Mutations in an antibody Fv modelled against the acetolactate synthase 2 small subunit

The target is the small subunit of acetolactate synthase 2 from Gammaproteobacteria. The site spans several strands, their adjoining loops and a helical face, and mixes polar and hydrophobic side chains. All structures and outcomes here come from structure prediction, and no binding was measured.

Target sequence: MKHQLSIVANNRSAVLERILRVVRHRGFELTAMSMPQVSGSQIQLALSVCGEYPITQLNKQLDKLIDVTDVTVQKAHQDALNAGRAAV

Starting Fv: VH: EVQLVESGGVLVKPGGSLKLSCAASGFILSYHSMSWVRQTPEKRLEWVATISNKGKATYYTDDVKGRFTVSRDNARNNLFLQMSHLRSEDTGIYYCSRSGVYRQLEFWGRGTTLTVSS VL: DIQMTQSPTSLSVSVGETVTITCRISENVGINLAWYQQKEGKSPQLLVYAASNLADGVPSRFSGSGSGTQYSLKINSLQSEDFGNYYCQHASISTRTFGGGTKVEIK

Folding the sequences together gives this model.
């Protein structure tokens, strides 16, 4: 099952690596990634992921990260286009 | 089907307080940041506030900082806007909206009308 | 502060004409730009997100384009149901800003 995620996080060293580690550890494959906005204090990530586990498991773990302030989830069968377009 | 229903808009005197509600259905509220947007009598759209999916972050337009508080109850699928020190320029139709992954406002409620007048 | 200038403020057009509405933003803020349509007495509805993606159910006669500081909404072969108000909207992490709106009305 494919999913689209938007993540807002504090722009701290290694925050991107920590987010991506959670994605991998929860058994999801990253299929696309972009960073639509970066500021001095926060970043936005747009991720496309696929996996067979409930997206709720990933959402809960991302929400636990101290530097993650927002996680928005959208089912990818409606928005596979969003994931691809964010890369351009 | 996604539905957003705002309520609580009434006539209020300047300096008054009011709490707006937004009832959500047809989606998992905790997957989305949510926004309040108002429309003035002149038909301008003005963003008011946004709250992150779990409420860890809130954002406000400068006009309402210190007067308005956005909150959410994800267990009951409700979004709220607590307003105080209301002014005539706060008059308008208040919409709640669900944000998409590019922060577009992809679904809008029907609106609730607030009038601030003597 | 992000300033948004939407033009024109109004258009008087006939069915079948092609309409272009522009939105200029005071600084480059990425692709988080959306277009909304509002018909009389109704709530706004999303037309375009991320500059160029049509929302579900939006007719292909609508298209969005642009990047950086300038964006456009184009309506090819305008239909009678397309009359109404149009708004651009930019979103950053912490703010949302709307354009002033464009009223599209029958000539």
């Amino acid at each position: 099952m494919k999913h689209q995620l938007s993540i807002v996080a504090n722009n701290r060293s290694a925050v991107l690596e920590r987010i991506l580690r959670v994605v991998r550890h929860r058994g999801f494959e990253l299929t696309a990634m972009s960073m639509p906005q970066v500021s001095g204090s926060q970043i936005q990530l747009a991720l496309s992921v696929c996996g067979e586990y409930p997206i709720t498991q990933l959402n809960k773990q991302l929400d636990k990260l101290i530097d993650v302030t927002d996680v928005t989830v959208q089912k990818a069968h409606q928005d596979a286009l969003n994931a691809g377009r964010a890369a351009v | 089907e996604v539905q957003l229903v705002e309520s609580g808009g009434v006539l209020v005197k300047p300096g008054g307080s009011l709490k707006l509600s937004c009832a959500a259905s047809g989606f998992i509220l905790s997957y989305h940041s949510m926004s309040w947007v108002r429309q003035t009598p002149e038909k301008r759209l003005e963003w008011v506030a946004t709250i992150s999916n779990k409420g860890k972050a809130t954002y406000y337009t400068d006009d309402v900082k210190g007067r308005f508080t956005v909150s959410r109850d994800n267990a009951r699928n409700n979004l709220f806007l607590q307003m105080s020190h209301l002014r005539s320029e706060d008059t308008g139709i208040y919409y709640c909206s669900r944000s998409g992954v590019y922060r577009q406002l992809e679904f809008w409620g029907r609106g609730t009308t607030l009038t601030v007048s003597s | 502060d992000i300033q948004m200038t939407q033009s024109p403020t109004s258009l008087s057009v006939s069915v079948g004409e092609t309409v272009t509405i522009t939105c200029r933003i005071s600084e480059n803020v990425g692709i988080n730009l959306a277009w909304y349509q509002q018909k009389e007495g109704k709530s706004p509805q999303l037309l375009v997100y991320a500059a160029s993606n049509l929302a579900d159910g939006v007719p292909s006669r609508f298209s969005g384009s642009g990047s950086g500081t300038q964006y456009s909404l184009k309506i090819n072969s305008l239909q009678s149901e397309d009359f109404g108000n149009y708004y651009c909207q930019h979103a950053s992490i912490s703010t949302r800003t709307f354009g002033g709106g464009t009223k599209v009305e029958i000539k």

Numbering is sequential along each chain. Binder residues are marked heavy-chain or light-chain, and all others belong to the target. Each variant is made from, and compared with, the best design so far, called the reference.

The first variant changes heavy-chain asparagine 53 to serine and light-chain tyrosine 49 to valine. The CDR-H2 asparagine hydrogen-bonds to Asp63, Asp70 and Val71, while the framework tyrosine has no stable target contact. Predicted affinity is roughly maintained, and the reference stands. The serine releases Asp63 but adds a side-chain bond to Asp70, and heavy-chain Lys54 reaches Asn59 as the pose shifts. These gains may offset the losses.

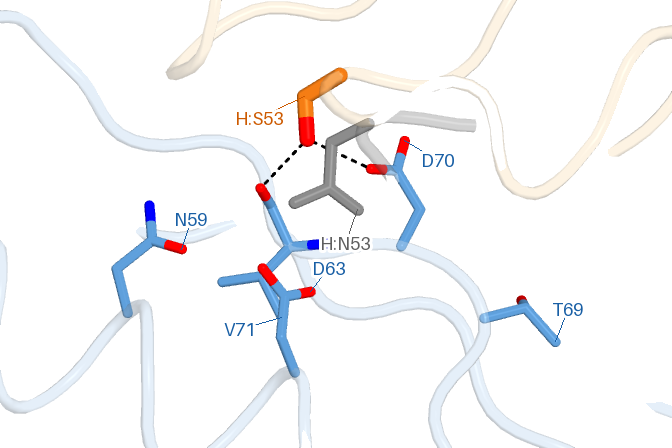
Heavy-chain asparagine 53 to serine near Asp63, Asp70 and Val71, with the old side chain gray, the new one orange and target residues blue. Each close-up shows one of several predicted models, with close polar atoms joined by dashes; only those that persist from model to model count as bonds in the text.

Heavy-chain tyrosine 31 to phenylalanine alters a CDR-H1 ring that rests against Ile55, Asn59 and Val73. The mutation is predicted to be about binding-neutral and is not kept. Phenylalanine retains this packing and the backbone bond to Val73, and also meets Thr56, suggesting that the hydroxyl contributes little.

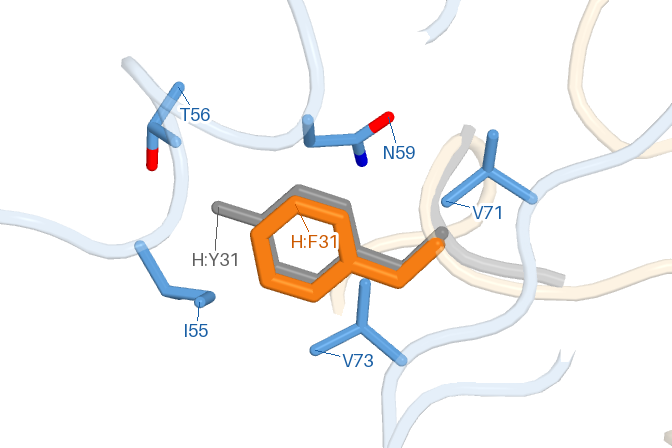
Heavy-chain tyrosine 31 to phenylalanine, with Ile55, Thr56, Asn59 and Val73.

Heavy-chain tyrosine 59 to methionine replaces a CDR-H2 residue that hydrogen-bonds to Gln42. This variant has lower predicted affinity and is set aside. Methionine lacks the hydroxyl, but the model cannot place the binder reliably, so the cause is uncertain.

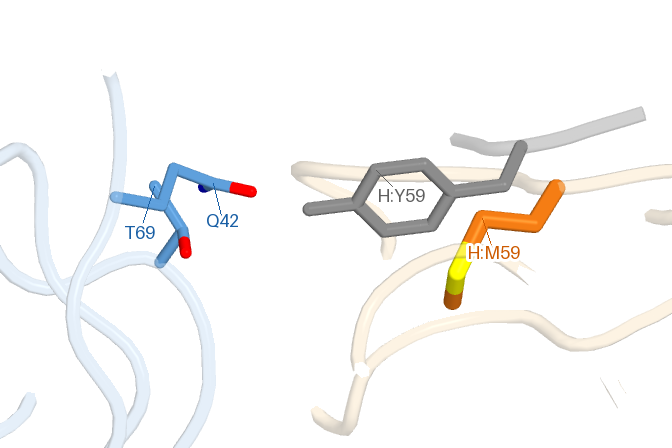
Heavy-chain tyrosine 59 to methionine, with Gln42 and Thr69.

In CDR-H3, heavy-chain arginine 103 to glycine is paired with glutamate 106 to aspartate. The arginine hydrogen-bonds to Gln37 and Gln44, and the glutamate to Gln74. Once both are changed, the binder is predicted to grip the target far more tightly, and this variant becomes the reference. Neither new residue holds a target contact, but heavy-chain Tyr102 now packs against Pro36 and the light-chain Ala91 backbone bonds to Gln37. Removing bulk may let neighbouring residues settle closer, although the credit cannot be divided between the mutations.

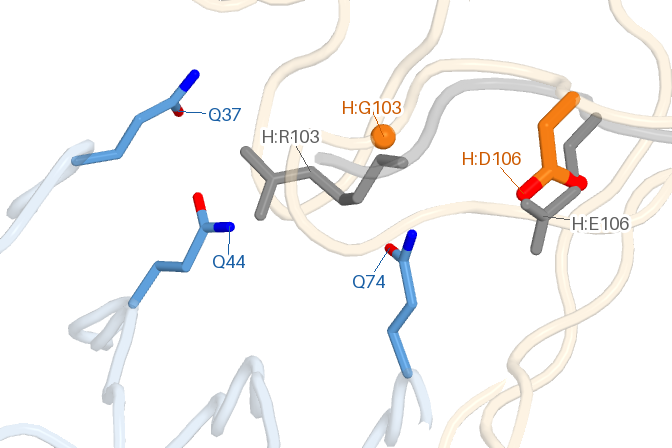
Heavy-chain arginine 103 to glycine and glutamate 106 to aspartate, with Gln37, Gln44 and Gln74.

Heavy-chain tyrosine 31 to phenylalanine is next combined with heavy-chain serine 52 to threonine. The tyrosine lies on Ile55, Thr56, Asn59 and Val73, while the serine bonds to the Thr69 backbone and touches Asp70. The pair renders the binder more potent in the model and is carried forward. Both positions keep their contacts, and heavy-chain His32 and Asp106 engage Gln74, which may explain the gain. Phenylalanine alone was neutral in an earlier background, but threonine is not tested separately.

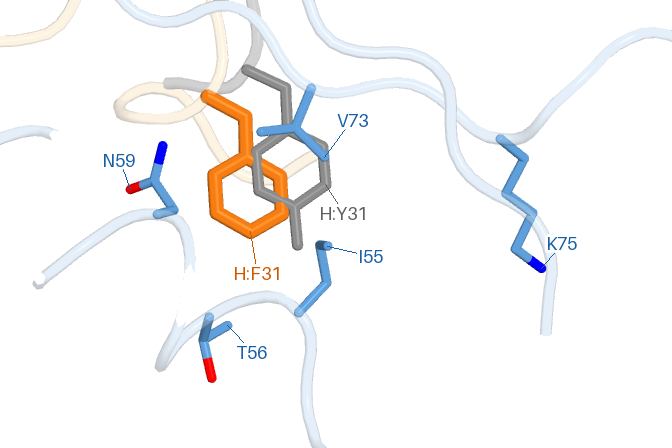
Heavy-chain tyrosine 31 to phenylalanine, with Ile55, Thr56, Asn59 and Val73.

Another variant changes heavy-chain lysine 56 to aspartate and light-chain glycine 30 to isoleucine. The lysine bonds to the backbone of Asp63 and Val68 and lies against Thr69; the glycine only grazes Pro36. These mutations are expected to lower affinity and are dropped. The aspartate loses those bonds, the isoleucine adds little, and the pose shifts. Backbone carbonyls probably favor lysine's positively charged donor over a short acid.

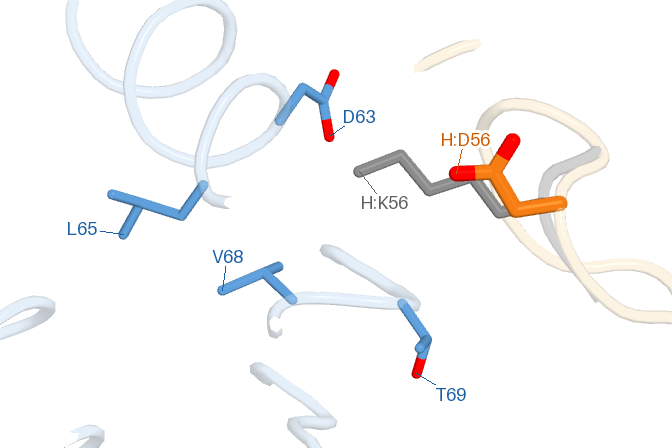
Heavy-chain lysine 56 to aspartate, with Asp63, Leu65, Val68 and Thr69.

Heavy-chain histidine 32 to asparagine replaces a CDR-H1 ring that packs against Gln74. Computed affinity decreases, so histidine stays. Asparagine merely brushes Thr72 and Val73, and heavy-chain Asp106 loses its bond to Gln74. The ring may help hold that glutamine in position.

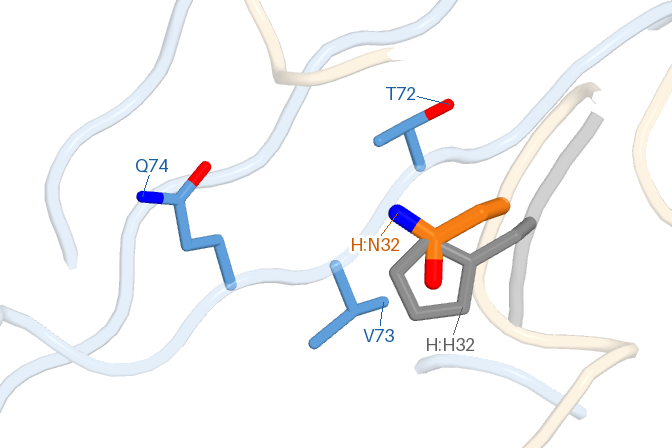
Heavy-chain histidine 32 to asparagine, with Thr72, Val73 and Gln74.

Light-chain isoleucine 93 to phenylalanine alters a CDR-L3 residue set among Val8, Gln37, Gln42, Ile43 and Gln44. It is a predicted gain for binding and enters the reference. The ring keeps that packing and extends to Val38, while light-chain Asn32 closes against Gln37. Fuller hydrophobic coverage apparently outweighs the loss of this position's backbone bond to Gln37.

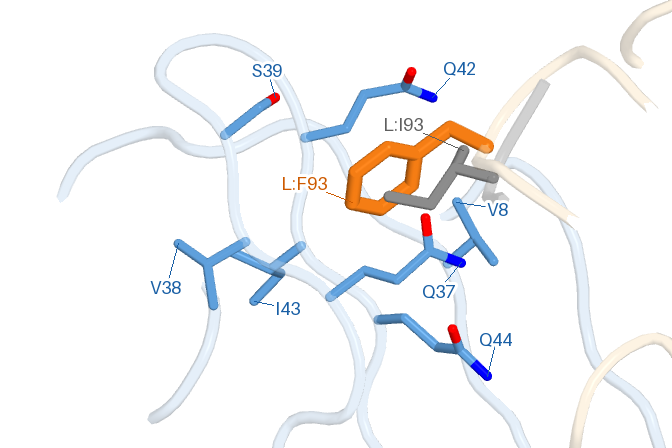
Light-chain isoleucine 93 to phenylalanine, with Val8, Gln37, Val38 and Gln42 to Gln44.

Heavy-chain lysine 54 to arginine accompanies light-chain phenylalanine 93 to histidine. The lysine rests against Asp63, and the phenylalanine covers the patch around Val8, Val38 and Ile43. Modelled affinity is much lower, and the variant is discarded. Arginine forms a salt bridge with Asp63, and histidine bonds to Gln42 but gives up Val38, Ile43 and Gln44. The new polar contacts seemingly cannot replace broad packing, though either mutation could contribute.

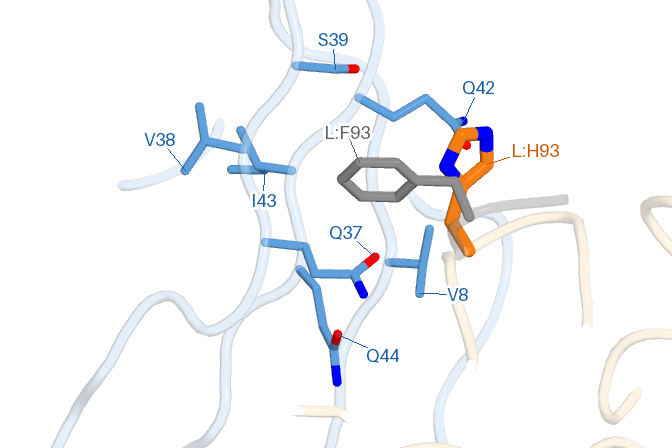
Light-chain phenylalanine 93 to histidine, with Val8, Val38, Gln42 and Ile43.

Heavy-chain phenylalanine 31 to serine is made with heavy-chain valine 101 to histidine. The phenylalanine sits on the helical face, and the CDR-H3 valine lies across Gln4, Leu5, Ser6, Thr72 and Gln74. With both changes, the predicted grip is far looser, and neither is retained. Serine bonds to Asn59 but leaves Ile55 and Thr56. Histidine bonds to Gln4 and Leu5 but stops packing against Thr72 and Gln74. Again, lost packing may outweigh added hydrogen bonds.

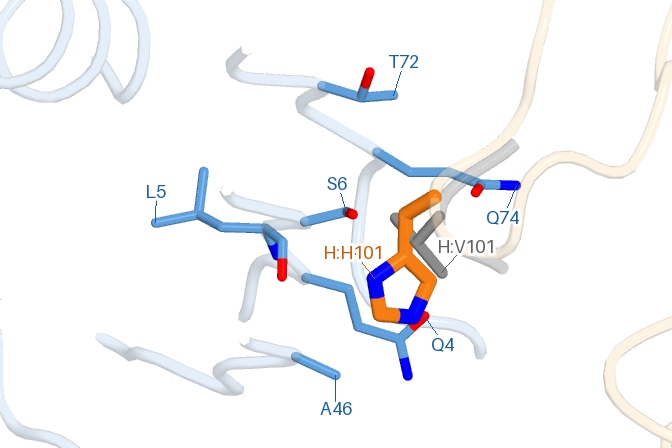
Heavy-chain valine 101 to histidine, with Gln4, Leu5, Ser6, Thr72 and Gln74.

Heavy-chain aspartate 106 to alanine replaces a hydrogen-bond partner of Gln74. The modelled binder is less potent, so aspartate remains. Alanine makes no lasting contact, and heavy-chain Val101 pulls away from Thr72 and Gln74. The carboxylate therefore appears to steady the surrounding CDR-H3 contacts as well as making its own.

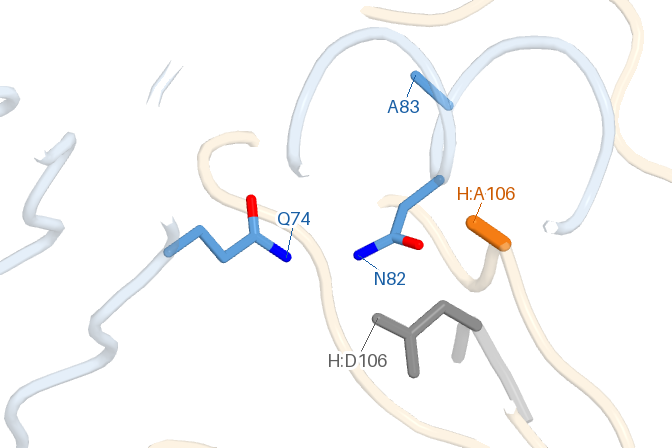
Heavy-chain aspartate 106 to alanine, with Gln74.

Heavy-chain tyrosine 59 to lysine is paired with heavy-chain valine 101 to proline. The tyrosine now only skims Gln42, while the valine supplements its packing with backbone bonds to Ser6, Gln44 and Gln74. The pair is expected to lower affinity sharply and is rejected. Lysine finds no partner, and proline loses Leu5, Thr72 and the Gln74 bond. Proline's missing backbone NH plausibly matters, although the lysine may share responsibility.

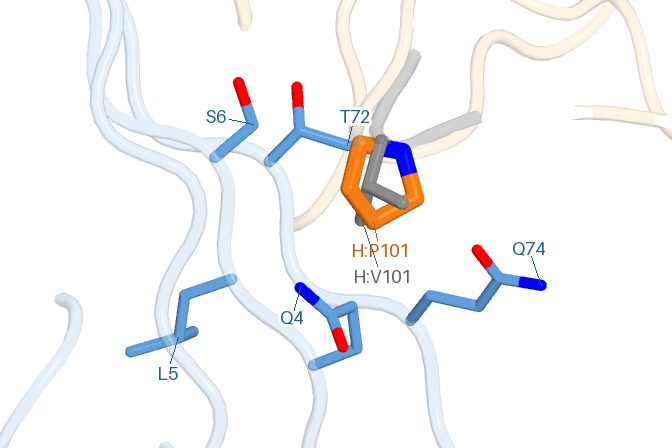
Heavy-chain valine 101 to proline, with Gln4, Leu5, Ser6, Thr72 and Gln74.

Heavy-chain serine 33 to glycine and arginine 98 to glutamate alter residues in marginal contact, the serine with Asp70 and Thr72 and the arginine with Gln74. Predicted affinity decreases greatly, leaving the reference unchanged. The replacements are equally peripheral, so direct contacts explain little. Heavy-chain Val101 loses Thr72 and heavy-chain Asp106 loses Gln74, suggesting that the loops have lost internal support.

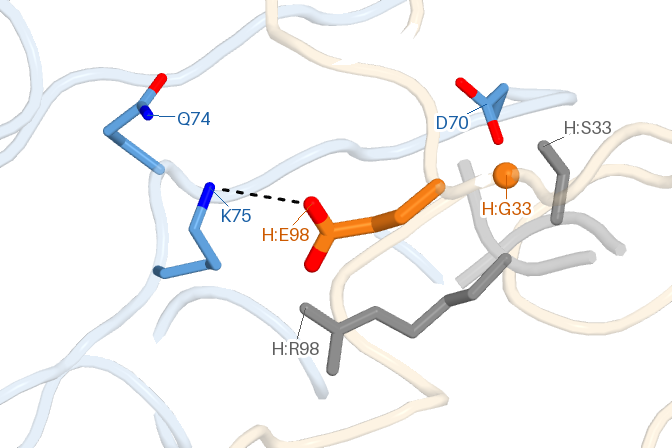
Heavy-chain serine 33 to glycine and arginine 98 to glutamate, with Asp70, Gln74 and Lys75.

Heavy-chain glycine 100 to valine is combined with light-chain phenylalanine 93 to glutamine. The glycine lightly touches Thr72 and Gln74, and the phenylalanine spans Val8, Gln37, Val38 and Gln42 to Gln44. The combination is a large predicted loss for binding and is not adopted. Glutamine packs only against Val8. The new valine meets Gln74, but heavy-chain Val101 loses its backbone bonds to Ser6 and Gln44. Reduced coverage and a crowded CDR-H3 may both contribute.

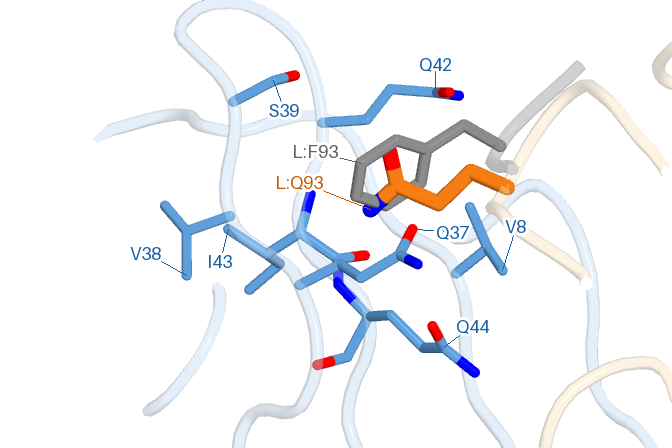
Light-chain phenylalanine 93 to glutamine, with Val8, Gln37, Val38 and Ile43.

Heavy-chain asparagine 53 to histidine comes with light-chain phenylalanine 93 to leucine. The asparagine bonds to Asp63, Asp70 and Val71, and the phenylalanine reaches Val8, Val38 and Ile43. This variant has much lower computed affinity and is not kept. Histidine preserves the bonds, though heavy-chain Thr52 loses its bond to Thr69. Leucine misses those hydrophobic partners, so shape may matter as much as hydrophobicity here.

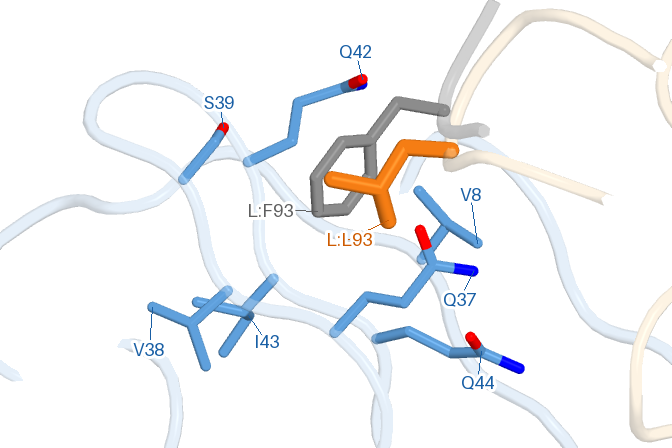
Light-chain phenylalanine 93 to leucine, with Val8, Gln37, Val38 and Ile43.

Heavy-chain phenylalanine 31 to isoleucine is made with light-chain isoleucine 31 to leucine. The phenylalanine contacts Ile55, Thr56, Asn59 and Val73, while the light-chain isoleucine just reaches Pro36. The resulting binder is predicted to hold the target far more loosely and is discarded. The heavy-chain isoleucine misses Ile55, and the leucine has no stable contact. The ring's reach may be important, but these modest changes do not fully explain so large a drop.

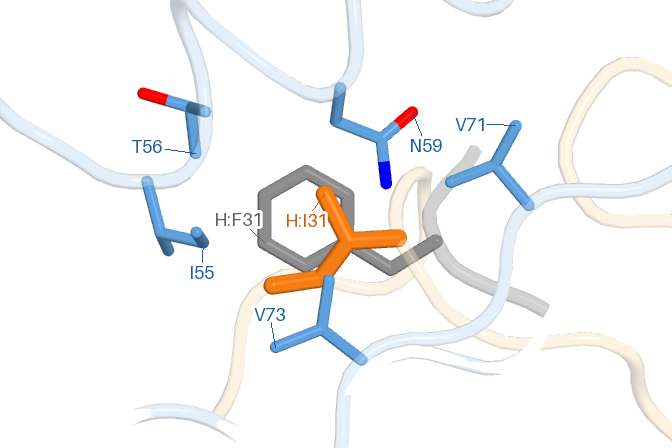
Heavy-chain phenylalanine 31 to isoleucine, with Ile55, Thr56, Asn59 and Val73.

Heavy-chain glycine 100 and valine 101 are each changed to asparagine. The glycine skims Thr72 and Gln74, and the valine packs between those residues and the Gln4 to Ser6 strand. The binder is far less potent in the model, and the reference stands. Heavy-chain Asn101 keeps backbone bonds to Ser6 and Gln74 but none of the packing, and heavy-chain Tyr102 leaves Pro36 and Ala46. Polar side chains probably seat this loop poorly.

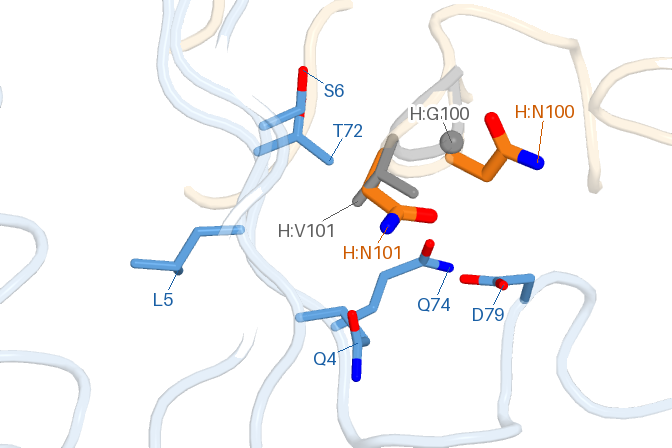
Heavy-chain glycine 100 and valine 101 to asparagine, with Gln4, Ser6, Thr72 and Gln74.

The best design overall carries heavy-chain Phe31, Thr52, Gly103 and Asp106 with light-chain Phe93. Its interface is modelled with confidence, and its predicted binding is far better than that of the starting Fv.

Final Fv: VH: EVQLVESGGVLVKPGGSLKLSCAASGFILSFHSMSWVRQTPEKRLEWVATITNKGKATYYTDDVKGRFTVSRDNARNNLFLQMSHLRSEDTGIYYCSRSGVYGQLDFWGRGTTLTVSS VL: DIQMTQSPTSLSVSVGETVTITCRISENVGINLAWYQQKEGKSPQLLVYAASNLADGVPSRFSGSGSGTQYSLKINSLQSEDFGNYYCQHASFSTRTFGGGTKVEIK

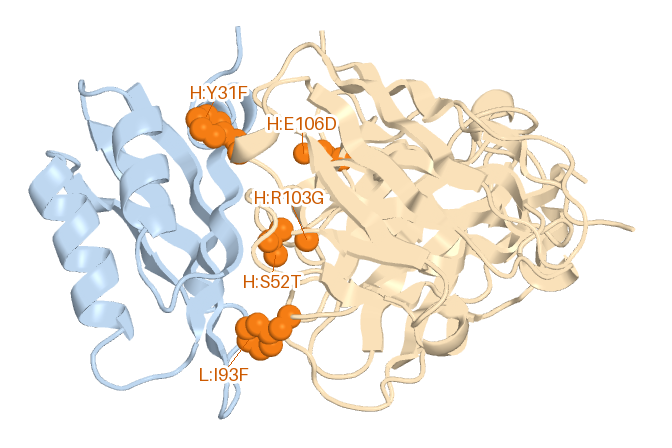
The final complex, with the target pale blue, the binder pale orange and side chains that differ from the start as orange spheres.

The predictions favor an interface built on close packing: phenylalanine at light-chain 93 over Val8, Val38 and Ile43, an aromatic ring at heavy-chain 31 against Ile55 and Val73, and a compact hydrophobic valine at heavy-chain 101 across the strands. Around these, they favor heavy-chain His32 and Asp106 at Gln74, and CDR-H2 hydrogen-bond donors, heavy-chain Thr52, Asn53 and Lys56, along the stretch from Asp63 to Val71. Small residues at heavy-chain 100 and 103 also appear suitable, though this evidence comes from paired mutations.

They disfavor trading hydrophobic packing for extra hydrogen bonds, placing proline at heavy-chain 101, or stripping away the partners of Gln74. Variants with acids at heavy-chain 56 or 98, or without heavy-chain Tyr59, also fare worse in the model, so even residues with little direct contact warrant caution.